# Side-chain edits in a minibinder against an ImmA/IrrE family metallo-endopeptidase

The target is an ImmA/IrrE family metallo-endopeptidase from Selenomonadaceae, possibly a single domain of the full protein. The binder is a 66-residue minibinder with two helices. All structures and binding outcomes described here are computed predictions rather than measurements.

Target sequence: MDVKAKVNQLIKRCGTDNPVAIAKELGIKVMYAPLGGRKYGNYIKYKRVKTIIIDRDILPPHLFRFVFAHELGHAVCTPNENTQWLDQNTLGVNSSRVEYIANHFATELLLNDRYLQDHATSSIYALANQQGVPESFVGFKQ

Starting binder sequence: HLPPEEMTPKEREEDAELKLAISLHIIRRMAERKVEEYLNTGKTLEETLRSFLREARRIVEAVAAQ

Here is the predicted structure of the unmutated complex.
Amino acid sequence: MDVKAKVNQLIKRCGTDNPVAIAKELGIKVMYAPLGGRKYGNYIKYKRVKTIIIDRDILPPHLFRFVFAHELGHAVCTPNENTQWLDQNTLGVNSSRVEYIANHFATELLLNDRYLQDHATSSIYALANQQGVPESFVGFKQ
Amino acid sequence: HLPPEEMTPKEREEDAELKLAISLHIIRRMAERKVEEYLNTGKTLEETLRSFLREARRIVEAVAAQ
């Protein structure tokens, strides 16, 4: 899956790089709820309805954008994996690929090419800090 | 999502079904973490179950209010 190409197509289609605005444009529901600790976000598709759930208890405000973009990555890149994943997770397989894709999507969206061009006088690490991208994910940017 | 008084009976049923599915999804994932926590820490079974029930109630109430 070419995640960068998917991000660029999505920004062009929606006319924005704001993750919340993109979710709205795509008809994705957004909820704010407790997630039982240690989790910042969840994604579920039930029948045809995609829902992003964001933690309202422990999520640090500076991470909101990355967490939301991560869950949006699930909705866009791997929308049906939860059903298949849950069956295999009960049997214990293939946990990291879906999360890697979502983290890659979030990084590409928040540090997209147009954003980097518009802020060319700042280092990518300064921009990652401003966008809430954890420093360890900066290397995902292609 | 629509206010309840603007929904048809069918739409209200579908909304409730969705909220139930969302609540159970969150609770299932939390339950998995509670089992891991019990196995990997010194918490008692009682502490773990009480925490689970408290958090599950909060999840249901928050989702139902949406």

The target's site combines strands, carrying Met31, Ile44, Tyr46, Val49, Thr51 and Ile53, with flanking loops. One loop runs from Pro34 to the basic pair Arg38 and Lys39, while other loop residues include Lys47, Arg56 and Asp57. The binder's first helix lies across the strands and reaches the basic pair, and its second helix sits beside target Met31 and Pro34.

Each step edits the baseline, meaning the best binder so far, and is compared with it.

## Step 1: Glu17 to Asp and Ile26 to Ser

In the first helix, Glu17 packs against and hydrogen-bonds to target Tyr46 and forms a salt bridge with target Lys47. Ile26 rests on target Leu35 and Ile53. Following the edits to Asp and Ser, predicted binding is greatly reduced.

Asp17 keeps the packing but neither polar bond, probably because it is shorter, and Ser26 only grazes its hydrophobic neighbours. Either loss could be responsible, and neither edit is kept.

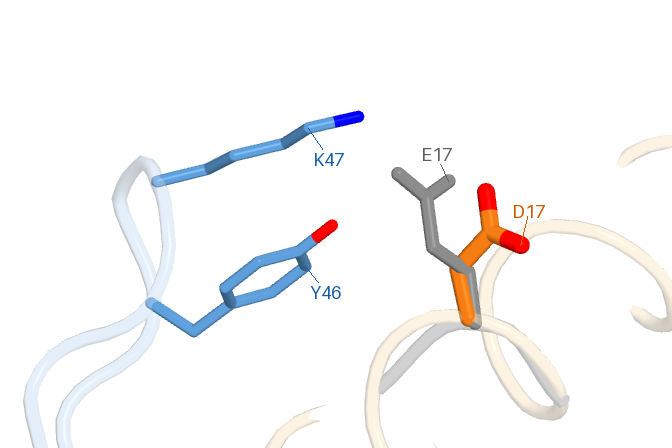
Glu17 to Asp beside target Tyr46 and Lys47, with the old side chain in gray, the new in orange and target residues in blue. Dashes in these pictures mark polar contacts in a single prediction; the description keeps to bonds found in a majority of the models.

## Step 2: Ile22 to Thr and Arg58 to Gly

Ile22, in the first helix, contacts target Met31, Thr51 and Ile53. Arg58, in the second, lies against target Pro34, near Arg56, and pairs with Asp57. With Thr and Gly in their places, modelled binding weakens sharply.

Thr22 loses target Thr51, and Gly58 gives up the salt bridge and most of its packing. A hydroxyl on a largely nonpolar surface and a flexible glycine within a helix may both be costly. The baseline stands.

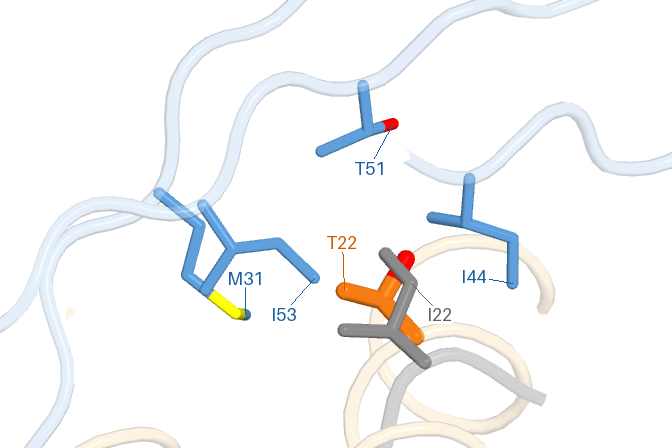
Ile22 to Thr among target Met31, Ile44, Thr51 and Ile53.

## Step 3: Glu17 to Ala and Ile26 to His

These edits remove the carboxylate facing target Tyr46 and Lys47 and replace the hydrocarbon facing target Leu35 and Ile53. If both are made, binding is likely to be far poorer.

The variant cannot be placed reliably on the target and is discarded. Its contacts are unknown, although alanine cannot form a salt bridge and a polar ring may fit the hydrophobic patch badly.

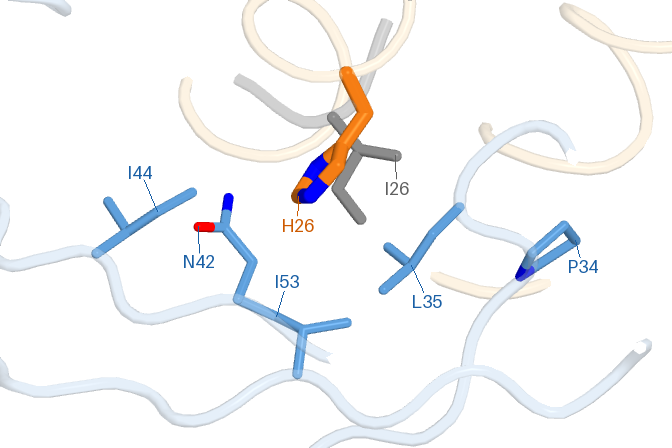
Ile26 to His near target Leu35, Asn42, Ile44 and Ile53.

## Step 4: Ile22 to Gln and His25 to Met

Ile22 covers target Met31, Thr51 and Ile53, while His25, one turn along, leans on target Ile44. Judged against the baseline, the change to Gln and Met confers greatly diminished predicted binding.

No dependable bound arrangement emerges to explain this. Burying an amide and losing the histidine ring are both possible causes, and the pair is dropped.

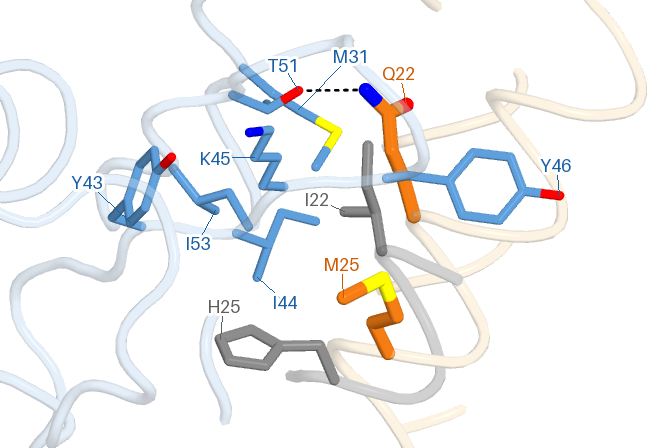
Ile22 to Gln and His25 to Met near target Met31, Ile44, Tyr46 and Ile53.

## Step 5: Lys34 to Glu and Arg58 to Met

Lys34, in the first helix, has no persistent partner, whereas Arg58 engages target Pro34 and Asp57. Carrying Glu and Met instead, the binder is predicted to be impaired in binding.

Glu34 merely brushes target Arg38, Met58 makes no lasting contact, and binder Ile59 leaves target Pro34. The new acid apparently cannot offset the looser second helix, and the baseline is retained.

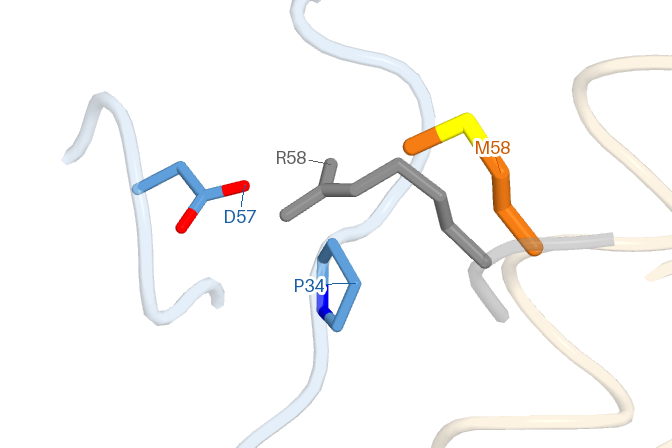
Arg58 to Met beside target Pro34 and Asp57.

## Step 6: Glu17 to Ala and Ala62 to Met

Glu17 holds target Tyr46 and Lys47, and Ala62, in the second helix, touches target Ala33 and Pro34. Carrying Ala17 and Met62, the binder forms a weaker computed interaction than the baseline does.

Ala17 hardly reaches the tyrosine, while Met62 lies against target Pro34 and Arg56. The missing glutamate is the likelier cause, though it is not tested alone. Neither edit is carried forward.

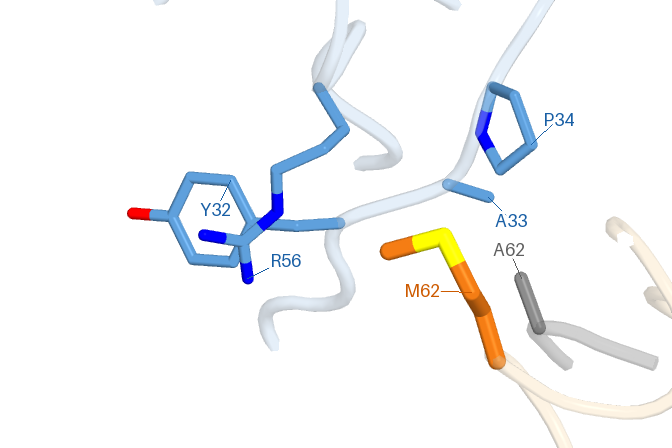
Ala62 to Met near target Tyr32, Ala33, Pro34 and Arg56.

## Step 7: Ile22 to Ser and Lys34 to Trp

Serine replaces the isoleucine over target Met31, Thr51 and Ile53, and tryptophan replaces the unengaged lysine. Following these edits, predicted binding is reduced.

Ser22 retains only target Met31, which binder Leu18 now also touches, and Trp34 reaches target Gly36. These additions seem not to repay the lost packing on the strands, so the baseline remains.

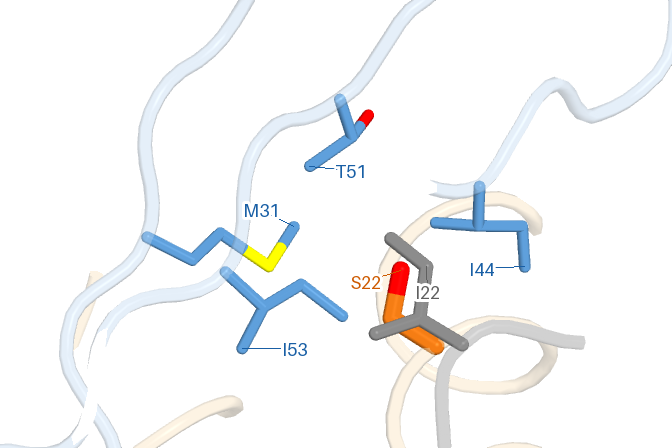
Ile22 to Ser facing target Met31, Ile44, Thr51 and Ile53.

## Step 8: Ile22 to Met and Lys34 to Gly

Here the residue over target Met31, Thr51 and Ile53 stays hydrophobic but becomes longer and unbranched, while the unengaged Lys34 loses its side chain. With both edits, modelled binding weakens severely.

The binder's placement is too uncertain to yield contacts. Methionine may be a poor fit in shape, or glycine may destabilise the helix. Both are set aside.

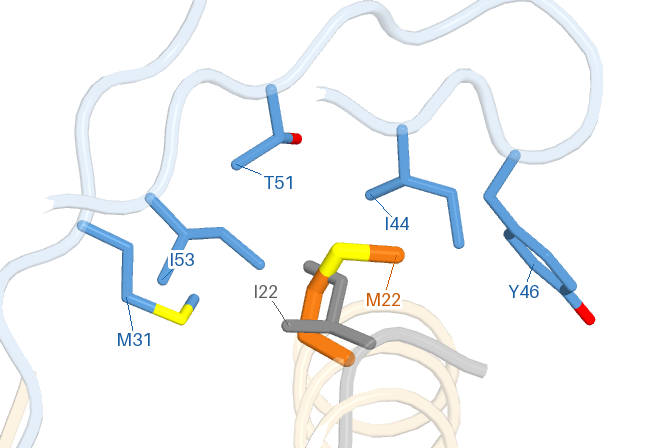
Ile22 to Met among target Met31, Ile44, Tyr46, Thr51 and Ile53.

## Step 9: Glu17 to Tyr and Arg58 to Trp

Aromatic rings replace the residues that form salt bridges with target Lys47 and Asp57. If these edits are made, binding is expected to be poorer.

Tyr17 and Trp58 only skim target Tyr46 and Pro34, respectively. Binder His25, Ile26 and Arg29 gain contact with target Trp85, but this seems insufficient to replace the lost charge pairing and packing. The baseline is unchanged.

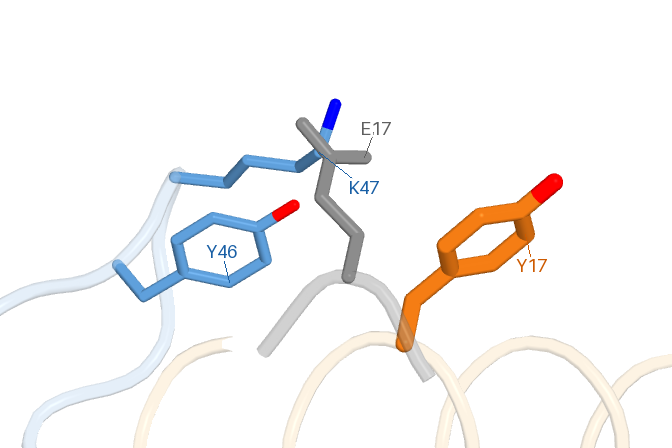
Glu17 to Tyr beside target Tyr46 and Lys47.

## Step 10: His1 to Arg and Val63 to Leu

The N-terminal His1 makes no stable contact, and Val63, in the second helix, meets target Met31. Carrying Arg and Leu, the binder is impaired in predicted binding relative to the baseline.

Arg1 remains unengaged. Leu63 adds target Ala33, but binder Ile22 loses target Met31, suggesting that the larger residue disturbs neighbouring packing. The edits are not kept.

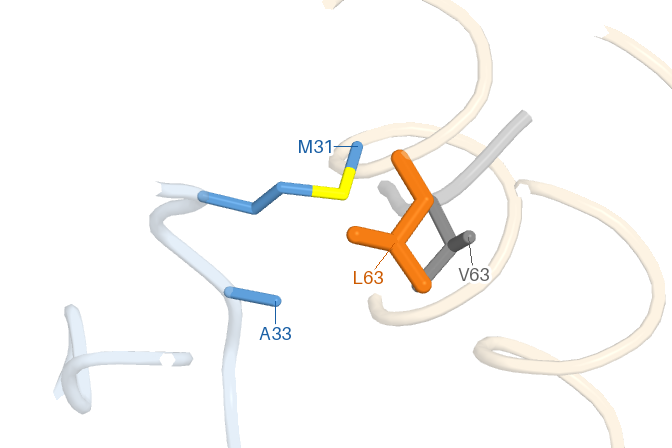
Val63 to Leu beside target Met31 and Ala33.

## Step 11: Glu17 to Ile and Ile26 to Lys

This pair removes the charge beside target Tyr46 and Lys47 and introduces one at the position covering target Leu35 and Ile53. The resulting binder forms a far weaker modelled interaction than the baseline.

No trustworthy complex is obtained, and the variant is discarded. Losing a salt bridge while burying a lysine would plausibly be expensive.

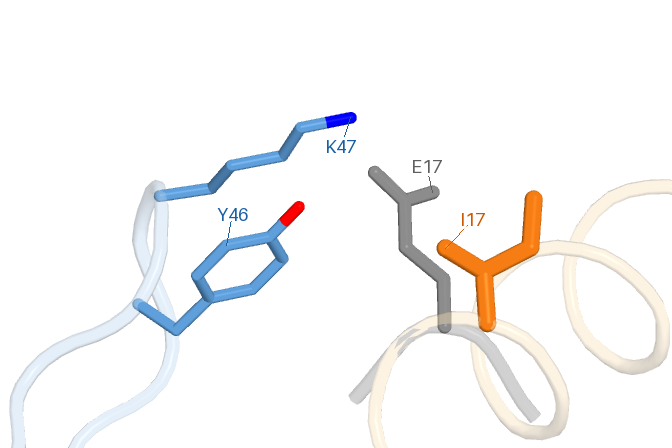
Glu17 to Ile near target Tyr46 and Lys47, with the variant superimposed on the earlier design's pose.

## Step 12: Ile26 to Leu and Arg58 to Leu

Leucine replaces both Ile26, on target Leu35 and Ile53, and Arg58, at target Pro34 and Asp57. Following these edits, predicted binding is essentially unaltered.

Leu26 keeps the same hydrophobic partners, whereas Leu58 loses the salt bridge and scarcely meets the proline. That bridge therefore appears dispensable, at least in this pairing. With no clear gain, the starting design remains the baseline.

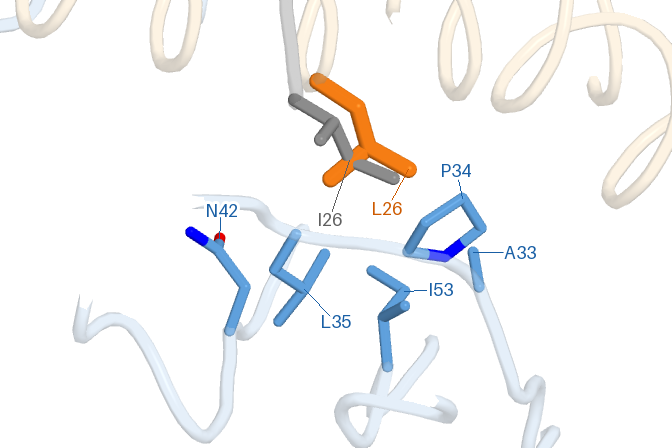
Ile26 to Leu near target Pro34, Leu35, Asn42 and Ile53.

## Step 13: Arg33 to Gln and Ile59 to Val

Arg33, in the first helix, hydrogen-bonds to the backbone of target Leu35 and Gly37, but lies against the target's positively charged Arg38 and Lys39. Ile59, in the second, rests on target Pro34. With Gln and Val, computed binding improves.

Gln33 still contacts the basic pair, without the backbone bonds, and Val59 only grazes the proline. Binder His25, Ile26 and Arg29 pick up target Trp85. Relief of charge repulsion is a plausible reason, though the edits are not separated. Both enter the baseline.

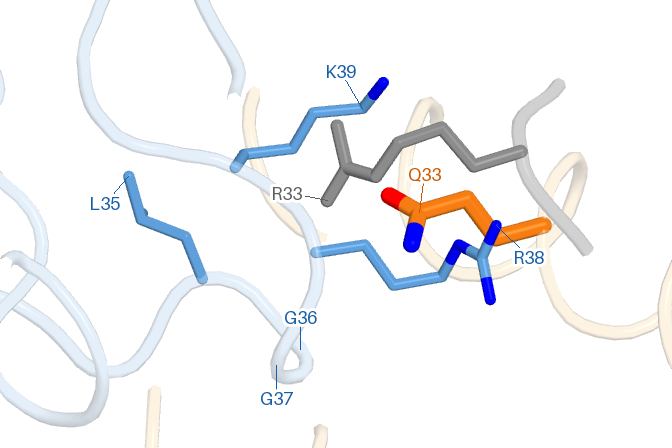
Arg33 to Gln beside the target loop from Leu35 to Lys39.

## Step 14: Ile22 to Val and Arg29 to Ser

Ile22 spans target Met31, Thr51 and Ile53. Further along the helix, Arg29 touches target Trp85 and the like-charged Lys39. If they become Val and Ser, binding is predicted to be better.

Val22 loses target Thr51 but keeps the hydrophobic partners, and Ser29 stays on the tryptophan. Binder Leu18 gains target Met31, and binder Gln33 hydrogen-bonds to the backbone of target Leu35. Valine makes the same contacts as threonine in step 2 without a hydroxyl, so it may preserve the packing while serine eases repulsion. This variant becomes the baseline.

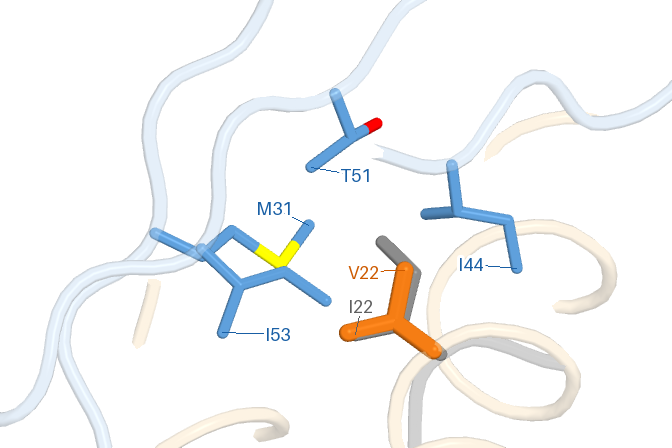
Ile22 to Val among target Met31, Ile44, Thr51 and Ile53.

## Step 15: Met30 to Leu and Ala62 to Ile

In this baseline, Met30 of the first helix touches target Gly36, and Ala62 touches target Ala33. Judged against it, the change to Leu and Ile confers improved predicted binding.

Leu30 only brushes target Leu35 and Gly36, while Ile62 settles against target Pro34 and Arg56. Fuller packing at position 62 may explain the gain. Methionine reaches the same partners in step 6, where losing Glu17 could mask a benefit. Both edits are carried forward.

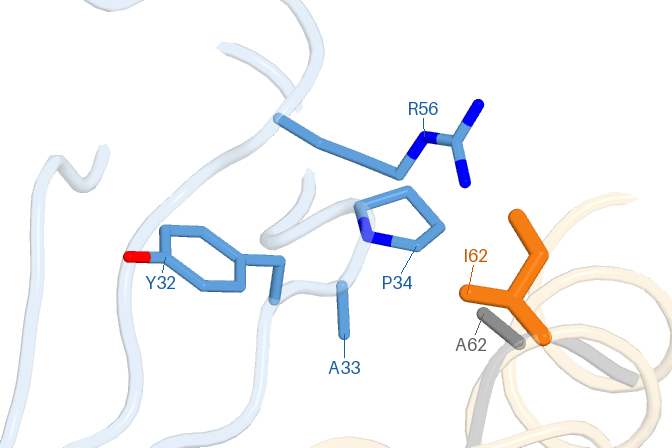
Ala62 to Ile near target Tyr32, Ala33, Pro34 and Arg56.

## Step 16: Leu18 to Gln and Ser29 to Tyr

Leu18, in the first helix, sits among target Met31, Tyr46 and Val49, and Ser29 meets target Trp85. Carrying Gln and Tyr, the binder forms an interaction predicted to be weaker than the baseline's.

Gln18 hydrogen-bonds to the backbone of target Tyr46 but loses the methionine. Tyr29 adds target Lys39, while binder Gln33 loses its backbone bond. Reduced hydrophobic cover or crowding at the loop may outweigh the additions, and neither edit is kept.

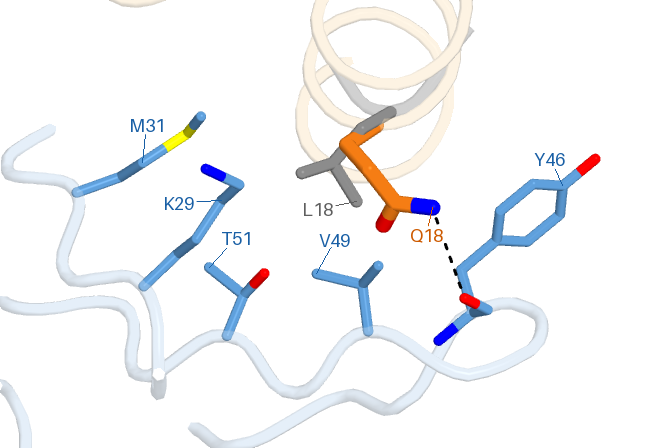
Leu18 to Gln among target Lys29, Met31, Tyr46, Val49 and Thr51.

## The resulting design and what the target favours

The best design comes from step 15 and is predicted to bind far better than the start. It carries Ile22 to Val, Arg29 to Ser, Met30 to Leu, Arg33 to Gln, Ile59 to Val and Ala62 to Ile.

Final binder sequence: HLPPEEMTPKEREEDAELKLAVSLHIIRSLAEQKVEEYLNTGKTLEETLRSFLREARRVVEIVAAQ

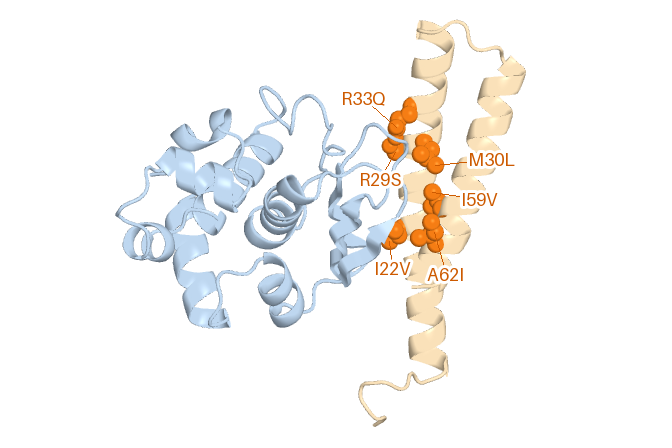
The whole final complex, with the target in pale blue, the binder in pale orange and side chains that differ from the start as orange spheres.

The final interface is modelled with confidence, but because edits come in pairs, preferences at single positions remain inferences. Along the first helix, the predictions favour aliphatic residues: Leu18 at target Met31, Tyr46 and Val49, a β-branched Val or Ile at 22 over target Met31 and Ile53, and Ile or Leu at 26 against target Leu35 and Ile53. They also favour Glu17, which reaches both target Tyr46 and Lys47. Binder His25 contacts target Ile44 and Trp85 and hydrogen-bonds to target Asn42.

Beside target Arg38 and Lys39, neutral polar residues such as Ser29 and Gln33 are favoured over arginine. Binder Arg58, Val59 and Ile62 gather around target Pro34, where extra hydrophobic bulk at 62 appears useful and the Arg58 salt bridge is not always needed. The unedited binder residues Ala21 and Gln66 add contacts with target Tyr46 and Tyr32, respectively.

The predictions disfavour replacing Glu17, placing polar or charged side chains at 18, 22 or 26, introducing glycine into the helices, and directing positive charge at the target's basic loop.